# Single edits at the interface of a thioredoxin minibinder

Target, a thioredoxin from Magnetococcaceae: MGYIEDITELQFENRVLDVGQPVLVKFWAEWCGNSRRMIPVLEEVAQQIHPAVQVVRMNIDHSPNLPGRFGVRGVPVFMLFDQGRIRDLRTGVMDEGEFTQWVEALIG

Starting minibinder, 72 residues: MSERFEINFAGLEQLRNFVASGGSISEEEFNSESVLKLLDPKTKKELEKLFKKSPEAEKEFMILARYILNQQ

Here is the predicted structure of the unmutated complex.
């Protein structure tokens, strides 16, 4: 939690696109068990990649427009942005090692 | 939101509608040229202009397009 910022869709441009370092975005919902299962995994990953990569999350039930525009339907969805551009995305559950490997391969 | 995302979102919406209507494309057809053919002519033209100026925008669009087109 200390390494993961909750953002609204109104903050997306300033917190994700207009940031000089990579940003990992989690789209999530309280009703989704898989999304909740990923909480401790993401917390550990965020700590490991800090401060090189910022980690934020966006609650899809509180963000009525932007998740759908990106095509998000089920959660969790993880998108990695770099220089304001999407580099890759992953869906569903990953263990910590798998997740860390994915992020580190993309930032290099 | 930047102009490139508004253009991207217009195209992505049309891809979502294509999938929602039961449309699909083969793995062989999963390339920029073939995906853009699924869009109305105006949106296709705008995305072609964007991709000519920015190969990185093309990569970004195709990541999202792949995600959307694989949802069934």
């Amino acid at each position: 939690m200390g390494y993961i910022e909750d953002i609204t869709e109104l903050q997306f441009e300033n917190r994700v696109l207009d940031v000089g370092q990579p940003v990992l975005v989690k789209f999530w919902a309280e009703w989704c068990g898989n999304s909740r299962r990923m909480i401790p995994v993401l917390e550990e990953v965020a700590q490991q990649i800090h401060p090189a990569v910022q980690v934020v999350r966006m609650n899809i039930d509180h963000s009525p427009n932007l998740p759908g525009r990106f095509g998000v339907r089920g959660v969790p969805v993880f998108m990695l942005f770099d220089q304001g551009r999407i580099r890759d995305l992953r869906t569903g559950v990953m263990d910590e090692g798998e997740f860390t490997q994915w992020v580190e391969a993309l930032i290099g | 939101m930047s102009e490139r995302f508004e253009i991207n979102f217009a195209g992505l919406e049309q891809l979502r509608n294509f999938v929602a209507s039961g449309g699909s494309i083969s793995e062989e057809e999963f390339n920029s040229e073939s995906v853009l053919k699924l869009l109305d002519p105006k949106t296709k033209k705008e995305l072609e202009k964007l991709f000519k100026k920015s190969p990185e925008a093309e990569k970004e669009f195709m990541i999202l397009a792949r995600y959307i087109l694989n949802q069934q």

The site on the target combines nonpolar side chains (Leu17, Leu66, Phe70, Ile86, Leu89), accessible backbone around Gly71 and Ile86, and charged residues including Glu13, Arg69 and Arg85. The binder meets it mainly through helices 1 and 4.

The structures here are modeled, and every effect on binding is a prediction drawn from them. Each candidate carries one edit and is compared with the parent, the best design so far.

## Phe5Met

Binder Phe5, in helix 1, rests against target Leu17 and Phe70. With Phe5Met, the binder ends up with better predicted binding, and this candidate becomes the parent. Methionine touches only Phe70, so the contacts do not explain the gain, although a flexible chain may fit more easily than a ring.

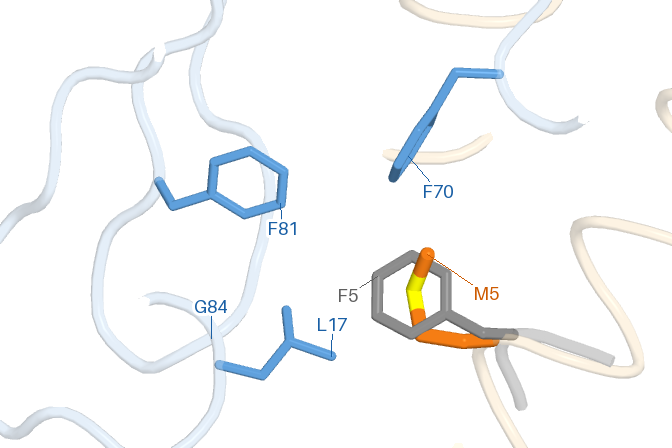
Phe5Met near target Leu17, Phe70, Phe81 and Gly84, with the old side chain gray, the new one orange and target residues blue. Dashes in these pictures mark polar contacts in a single prediction; the description keeps to bonds found in a majority of the models.

## Ser21Lys

Binder Ser21, in helix 1, makes no lasting contact with the target. The modeled reading of Ser21Lys is probably no real difference in affinity, and the parent stays. Lysine also finds no partner, which likely explains the indifference.

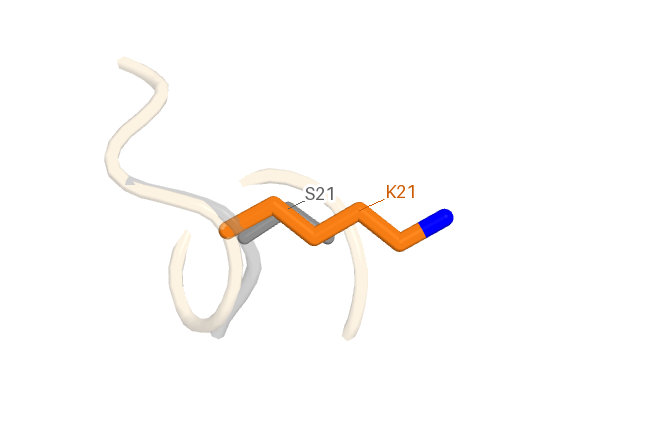
Ser21Lys, with no target residue near enough to draw.

## Phe9Ser

Binder Phe9, in helix 1, lies against target Leu66, Arg69 and Phe70. Set against the parent, Phe9Ser is predicted to underperform it by a wide margin. Serine reaches only Arg69, and binder Arg16 loses its hold on that residue. The small polar side chain probably leaves the nonpolar patch poorly covered.

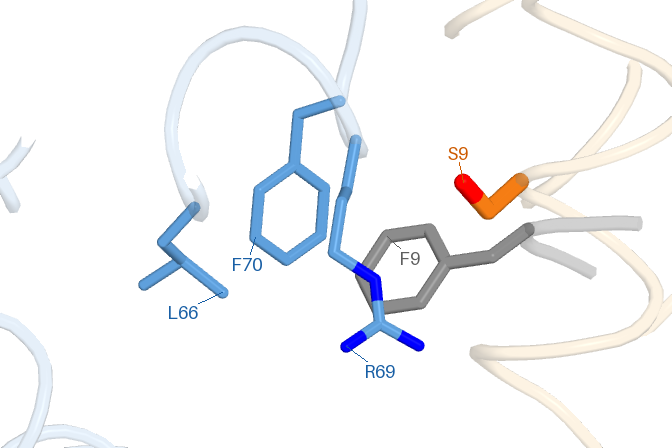
Phe9Ser beside target Leu66, Arg69 and Phe70.

## Tyr67His

Binder Tyr67, in helix 4, spans target Gly71, Val72, Leu89 and Thr91. Bearing Tyr67His, the binder is expected to bind far less strongly. Histidine adds a hydrogen bond to the Gly71 backbone but gives up Val72 and Thr91, suggesting that the bond cannot replace the larger ring's coverage.

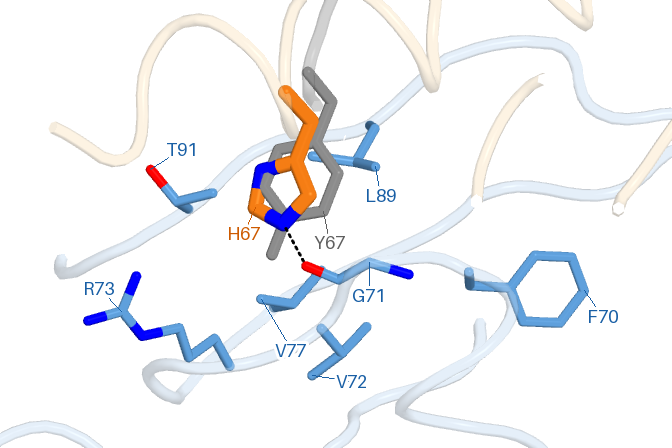
Tyr67His among target residues including Gly71, Val72, Leu89 and Thr91.

## Arg4Tyr

Binder Arg4, in helix 1, hydrogen-bonds to the backbone of target Gly84 and leans on target Arg85 despite their like charges. As for Arg4Tyr, predicted binding ends up worse. Tyrosine lies against target Glu13 instead. The lost contacts may be worth more than the relief from repulsion.

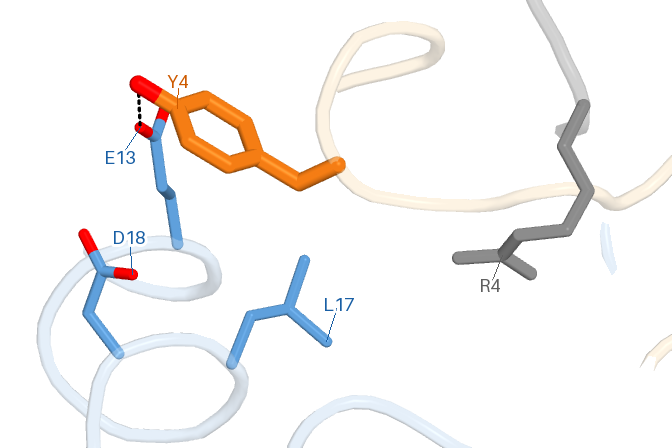
Arg4Tyr near target Glu13, Leu17 and Asp18, with the old binder overlaid on the new pose.

## Glu60Asp

Binder Glu60, in helix 4, contacts target Arg85 and Ile86 and hydrogen-bonds to the Ile86 backbone. Glu60Asp reads as a large loss in computed affinity. Aspartate forms a salt bridge with Arg85 but lacks the backbone bond. Being one methylene shorter, it probably cannot place its carboxylate against the strand.

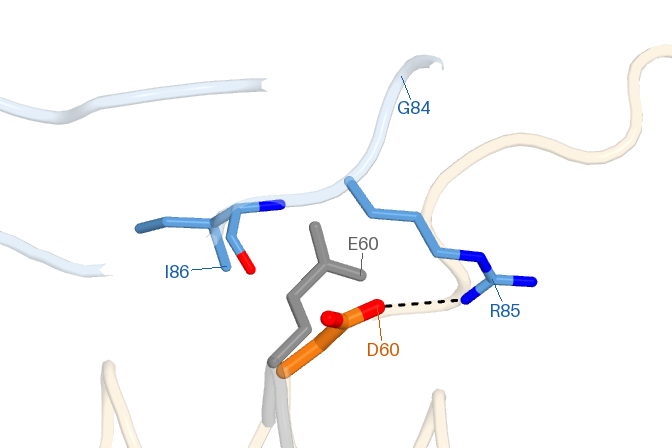
Glu60Asp beside target Gly84, Arg85 and Ile86.

## Phe9Glu

This edit puts an acid where binder Phe9 covers target Leu66, Arg69 and Phe70. In predicted standing, Phe9Glu falls far below the parent. Glutamate forms a salt bridge with Arg69 but, like serine, loses Leu66 and Phe70. Charge pairing appears to be a poor substitute for nonpolar contact here.

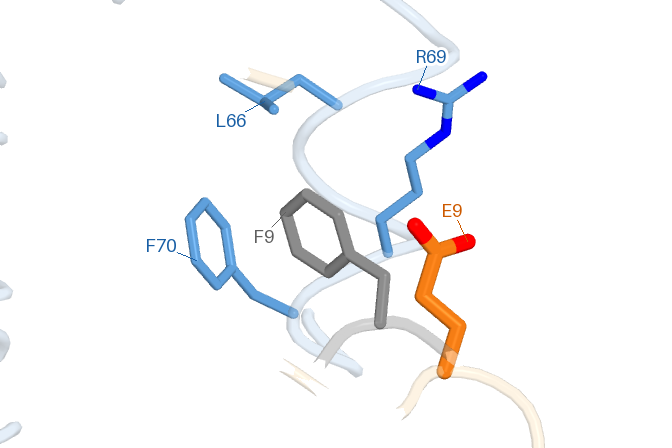
Phe9Glu beside target Leu66, Arg69 and Phe70.

## Glu60Ile

A branched nonpolar residue replaces binder Glu60, which touches target Arg85 and bonds to the Ile86 backbone. Carrying Glu60Ile, the binder is predicted to bind much more weakly. No reliable pose emerges, so new contacts cannot be assigned. Isoleucine's side chain cannot hydrogen-bond, which fits the explanation offered for aspartate.

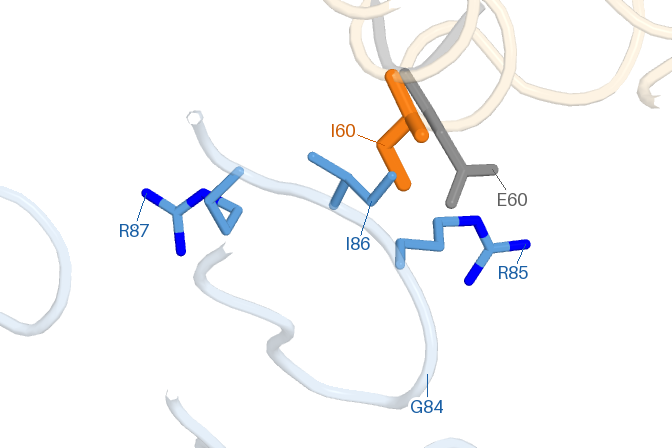
Glu60Ile overlaid on the earlier design's pose, near target Gly84, Arg85, Ile86 and Arg87.

## Tyr67Thr

Threonine replaces binder Tyr67 over target Gly71, Val72, Leu89 and Thr91. With Tyr67Thr, modeled binding ends up far worse. The candidate's placement is too uncertain to describe contacts, but a hydroxyl on a short side chain seems unable to stand in for the ring.

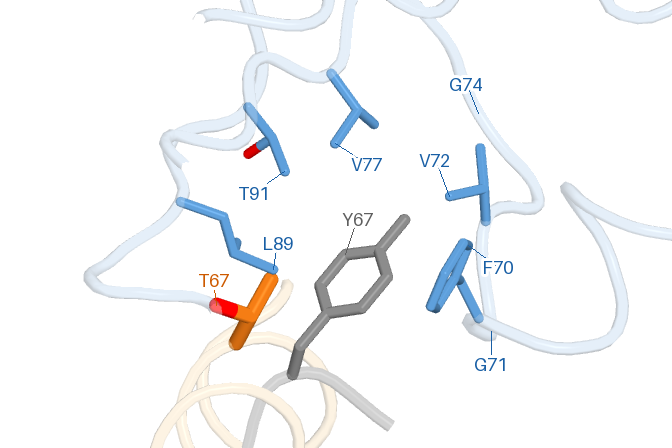
Tyr67Thr with target residues including Gly71, Val72, Leu89 and Thr91.

## Ser54Asp

Binder Ser54, in a loop before helix 4, only grazes target Arg85. The modeled reading of Ser54Asp is probably a gain in affinity, and the edit joins Phe5Met in the parent. Aspartate forms a salt bridge with Arg85, plausibly turning a marginal contact into a useful one. Elsewhere, binder Met1 gains target Phe12 and Leu66, and binder Met5 gains target Leu17.

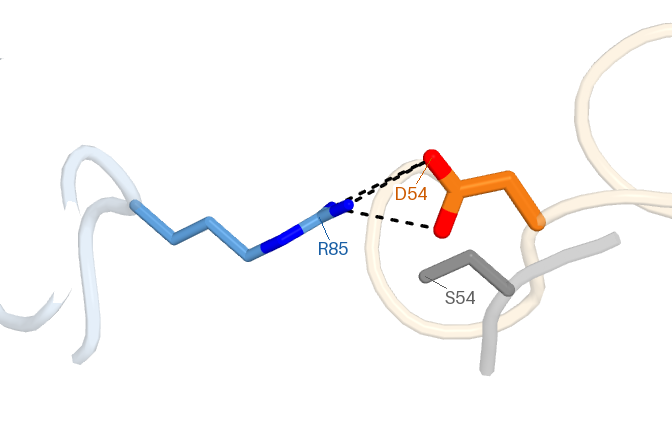
Ser54Asp beside target Arg85.

## Arg16Gln

Binder Arg16, in helix 1, hydrogen-bonds to the backbone of target Gly68 and Arg69. Compared with the parent, Arg16Gln roughly matches its predicted binding and is not adopted. Glutamine keeps the Gly68 bond, so the positive charge and the Arg69 bond appear dispensable.

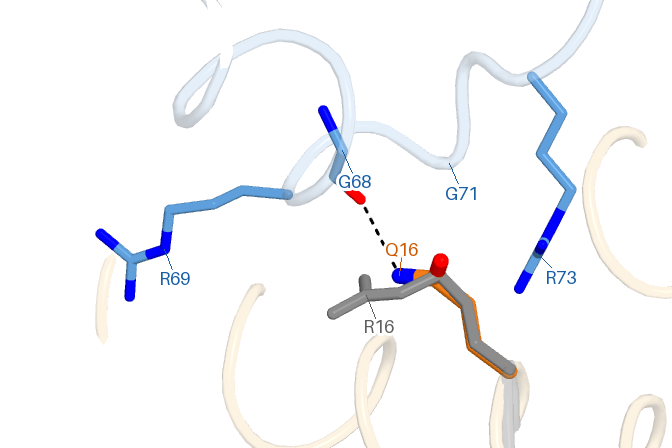
Arg16Gln near target Gly68, Arg69, Gly71 and Arg73.

## Arg16Trp

Here an indole replaces the side chain of binder Arg16, which bonds to the target backbone at Gly68 and Arg69. Bearing Arg16Trp, the binder is expected to bind far less strongly. Tryptophan bonds to the backbone of target Gly71 and lies against target Arg73, while binder Met1 and Phe9 lose target Leu66. Its bulk may unsettle helix 1, and it lacks the Gly68 bond that glutamine preserves.

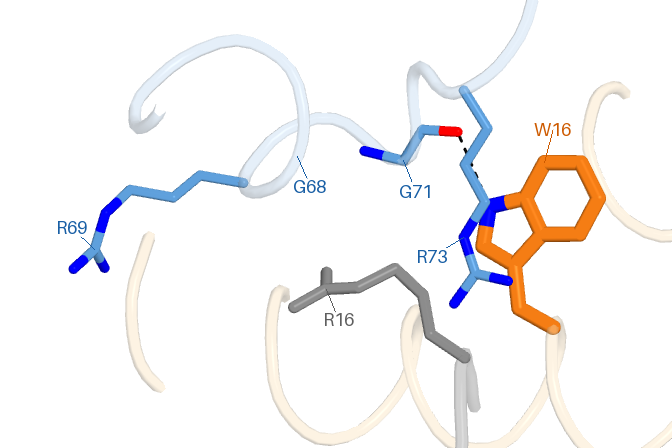
Arg16Trp near target Gly68, Arg69, Gly71 and Arg73.

## Met1Lys

Met1, at the binder's amino terminus, nestles against target Phe12, Leu17 and Leu66. As for Met1Lys, predicted binding ends up far worse. Lysine trades these contacts for a salt bridge with target Glu13, and binder Met5 also loses Leu17. The ion pair probably cannot repay the lost nonpolar packing.

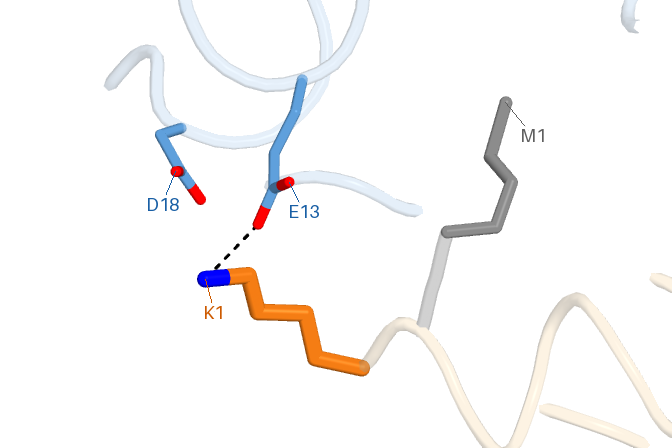
Met1Lys near target Glu13 and Asp18, with the old binder overlaid on the new pose.

## Tyr67Asp

Aspartate takes the place of binder Tyr67, which covers target Gly71, Val72, Leu89 and Thr91. Tyr67Asp reads as a large loss in computed affinity. Only the Leu89 contact survives. A short, charged side chain likely offers too little surface and is costly to bury there.

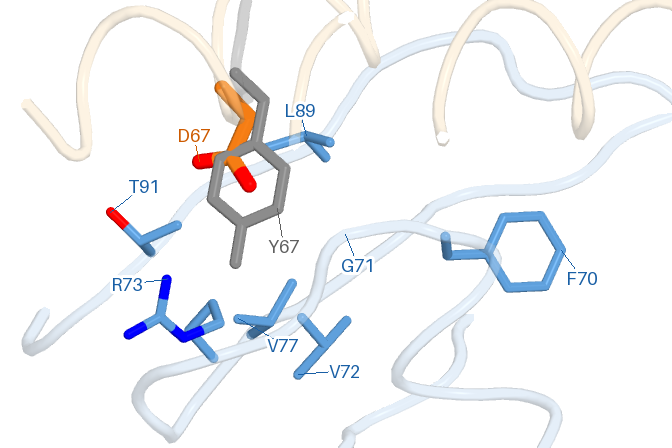
Tyr67Asp among target residues including Gly71, Val72, Leu89 and Thr91.

## Glu60Ile on the Ser54Asp parent

In this parent, binder Glu60 has a salt bridge with target Arg85 as well as its bond to the Ile86 backbone. In predicted standing, Glu60Ile falls far below the parent, again without a dependable pose. The added acid at binder position 54 apparently cannot take over the glutamate's role.

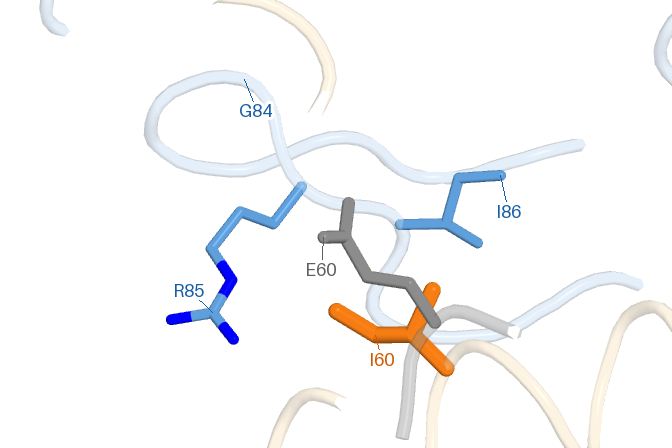
Glu60Ile with target Gly84, Arg85 and Ile86.

## Gln72Asn

Gln72, the binder's carboxy-terminal residue, has no persistent target partner. Carrying Gln72Asn, the binder is predicted to bind with about unchanged strength, and the parent stays. Asparagine is equally unattached, suggesting that this position contributes little.

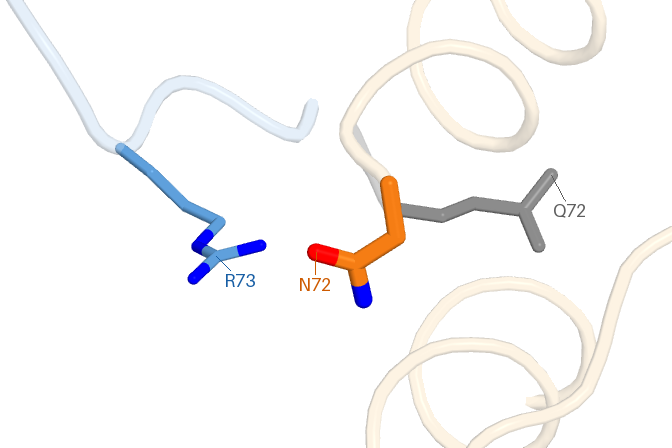
Gln72Asn near target Arg73.

## Ile68Val

Binder Ile68, in helix 4, sits against target Gly71. With Ile68Val, modeled binding ends up about as before, so isoleucine is retained. Valine only brushes target Phe70 and Gly71, which implies that the closer contact adds little.

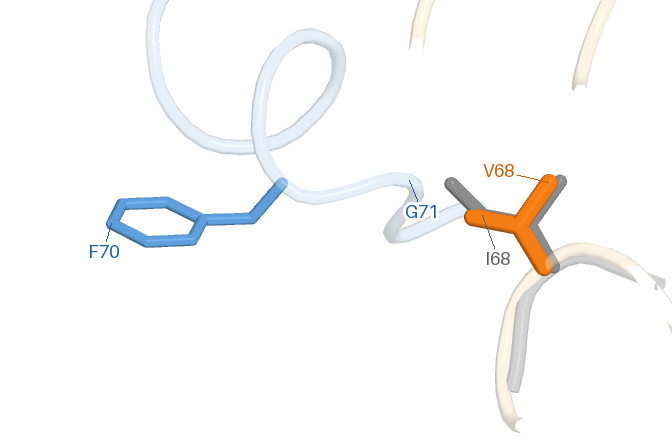
Ile68Val beside target Phe70 and Gly71.

## Tyr67His on the Ser54Asp parent

Binder Tyr67 still spans target Gly71, Val72, Leu89 and Thr91. The reading of Tyr67His here is a large loss in predicted affinity. Histidine again bonds to the Gly71 backbone while losing Val72 and Thr91, reinforcing the inference that breadth of contact matters at this position.

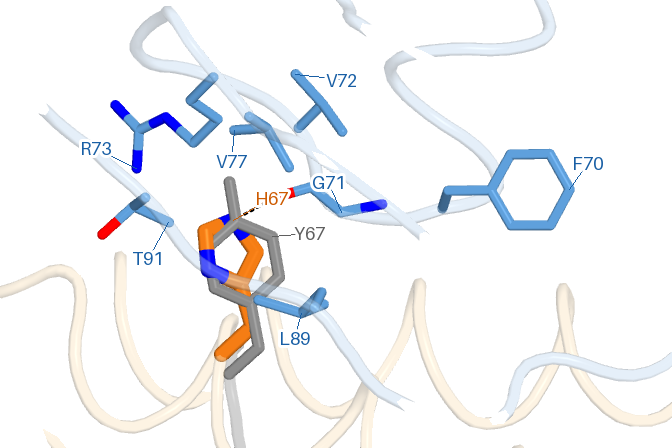
Tyr67His with target residues including Gly71, Val72, Leu89 and Thr91.

## Met5Leu

Binder Met5 touches target Leu17 and Phe70 in this parent. Set against it, Met5Leu is predicted to perform about equally, and methionine stays. Leucine keeps only Leu17, while binder Leu64 gains target Met79, which may offset the loss.

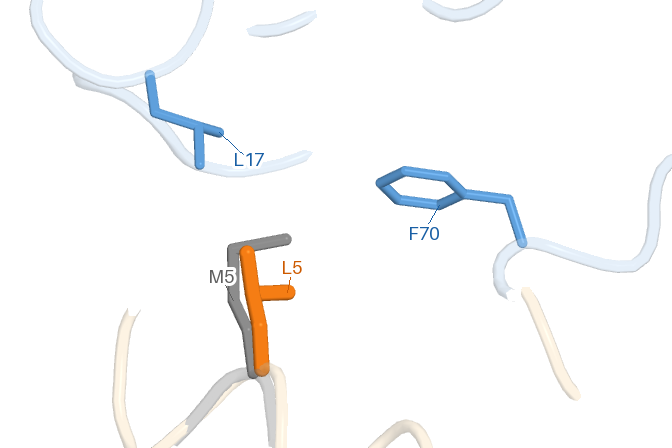
Met5Leu beside target Leu17 and Phe70.

## The design carrying Phe5Met and Ser54Asp

The best design overall: MSERMEINFAGLEQLRNFVASGGSISEEEFNSESVLKLLDPKTKKELEKLFKKDPEAEKEFMILARYILNQQ

With these two edits, predicted binding is far better than at the start, and the interface is modeled with confidence.

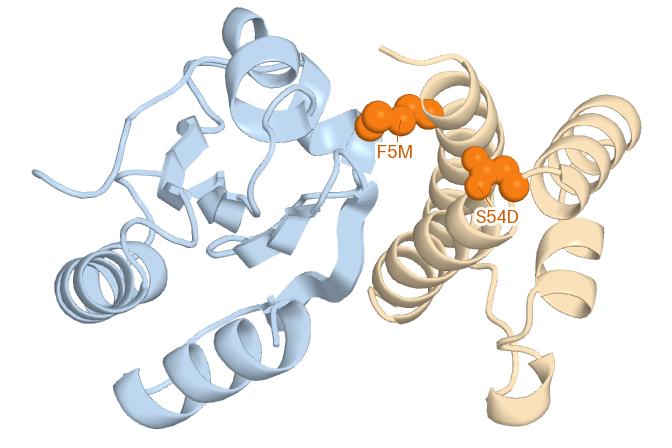
The final complex, with the target pale blue, the binder pale orange and the Phe5Met and Ser54Asp side chains as orange spheres.

## What the target wants from a binder

The predictions favor broad packing from binder Phe9, over target Leu66 and Phe70, and from binder Tyr67, across target Gly71, Val72, Leu89 and Thr91. Around target Leu17 they favor nonpolar chains: methionine at binder position 1, and methionine or leucine at position 5. Binder Ile63 and Leu64 also pack against the target, but their importance is untested.

Among polar contacts, the predictions favor a glutamate at binder position 60 that reaches the backbone of target Ile86, and an aspartate at 54 paired with target Arg85. Arginine is preferred to tyrosine at binder position 4, and a slender hydrogen-bond donor, arginine or glutamine, suits position 16. Binder positions 21, 68 and 72 tolerate the edits tried.

The predictions disfavor replacing either key aromatic with a smaller polar residue, shortening or removing the acid at position 60, and placing tryptophan at 16. A new salt bridge appears to help where it adds to the interface, but not where it comes at the cost of nonpolar packing or a backbone hydrogen bond.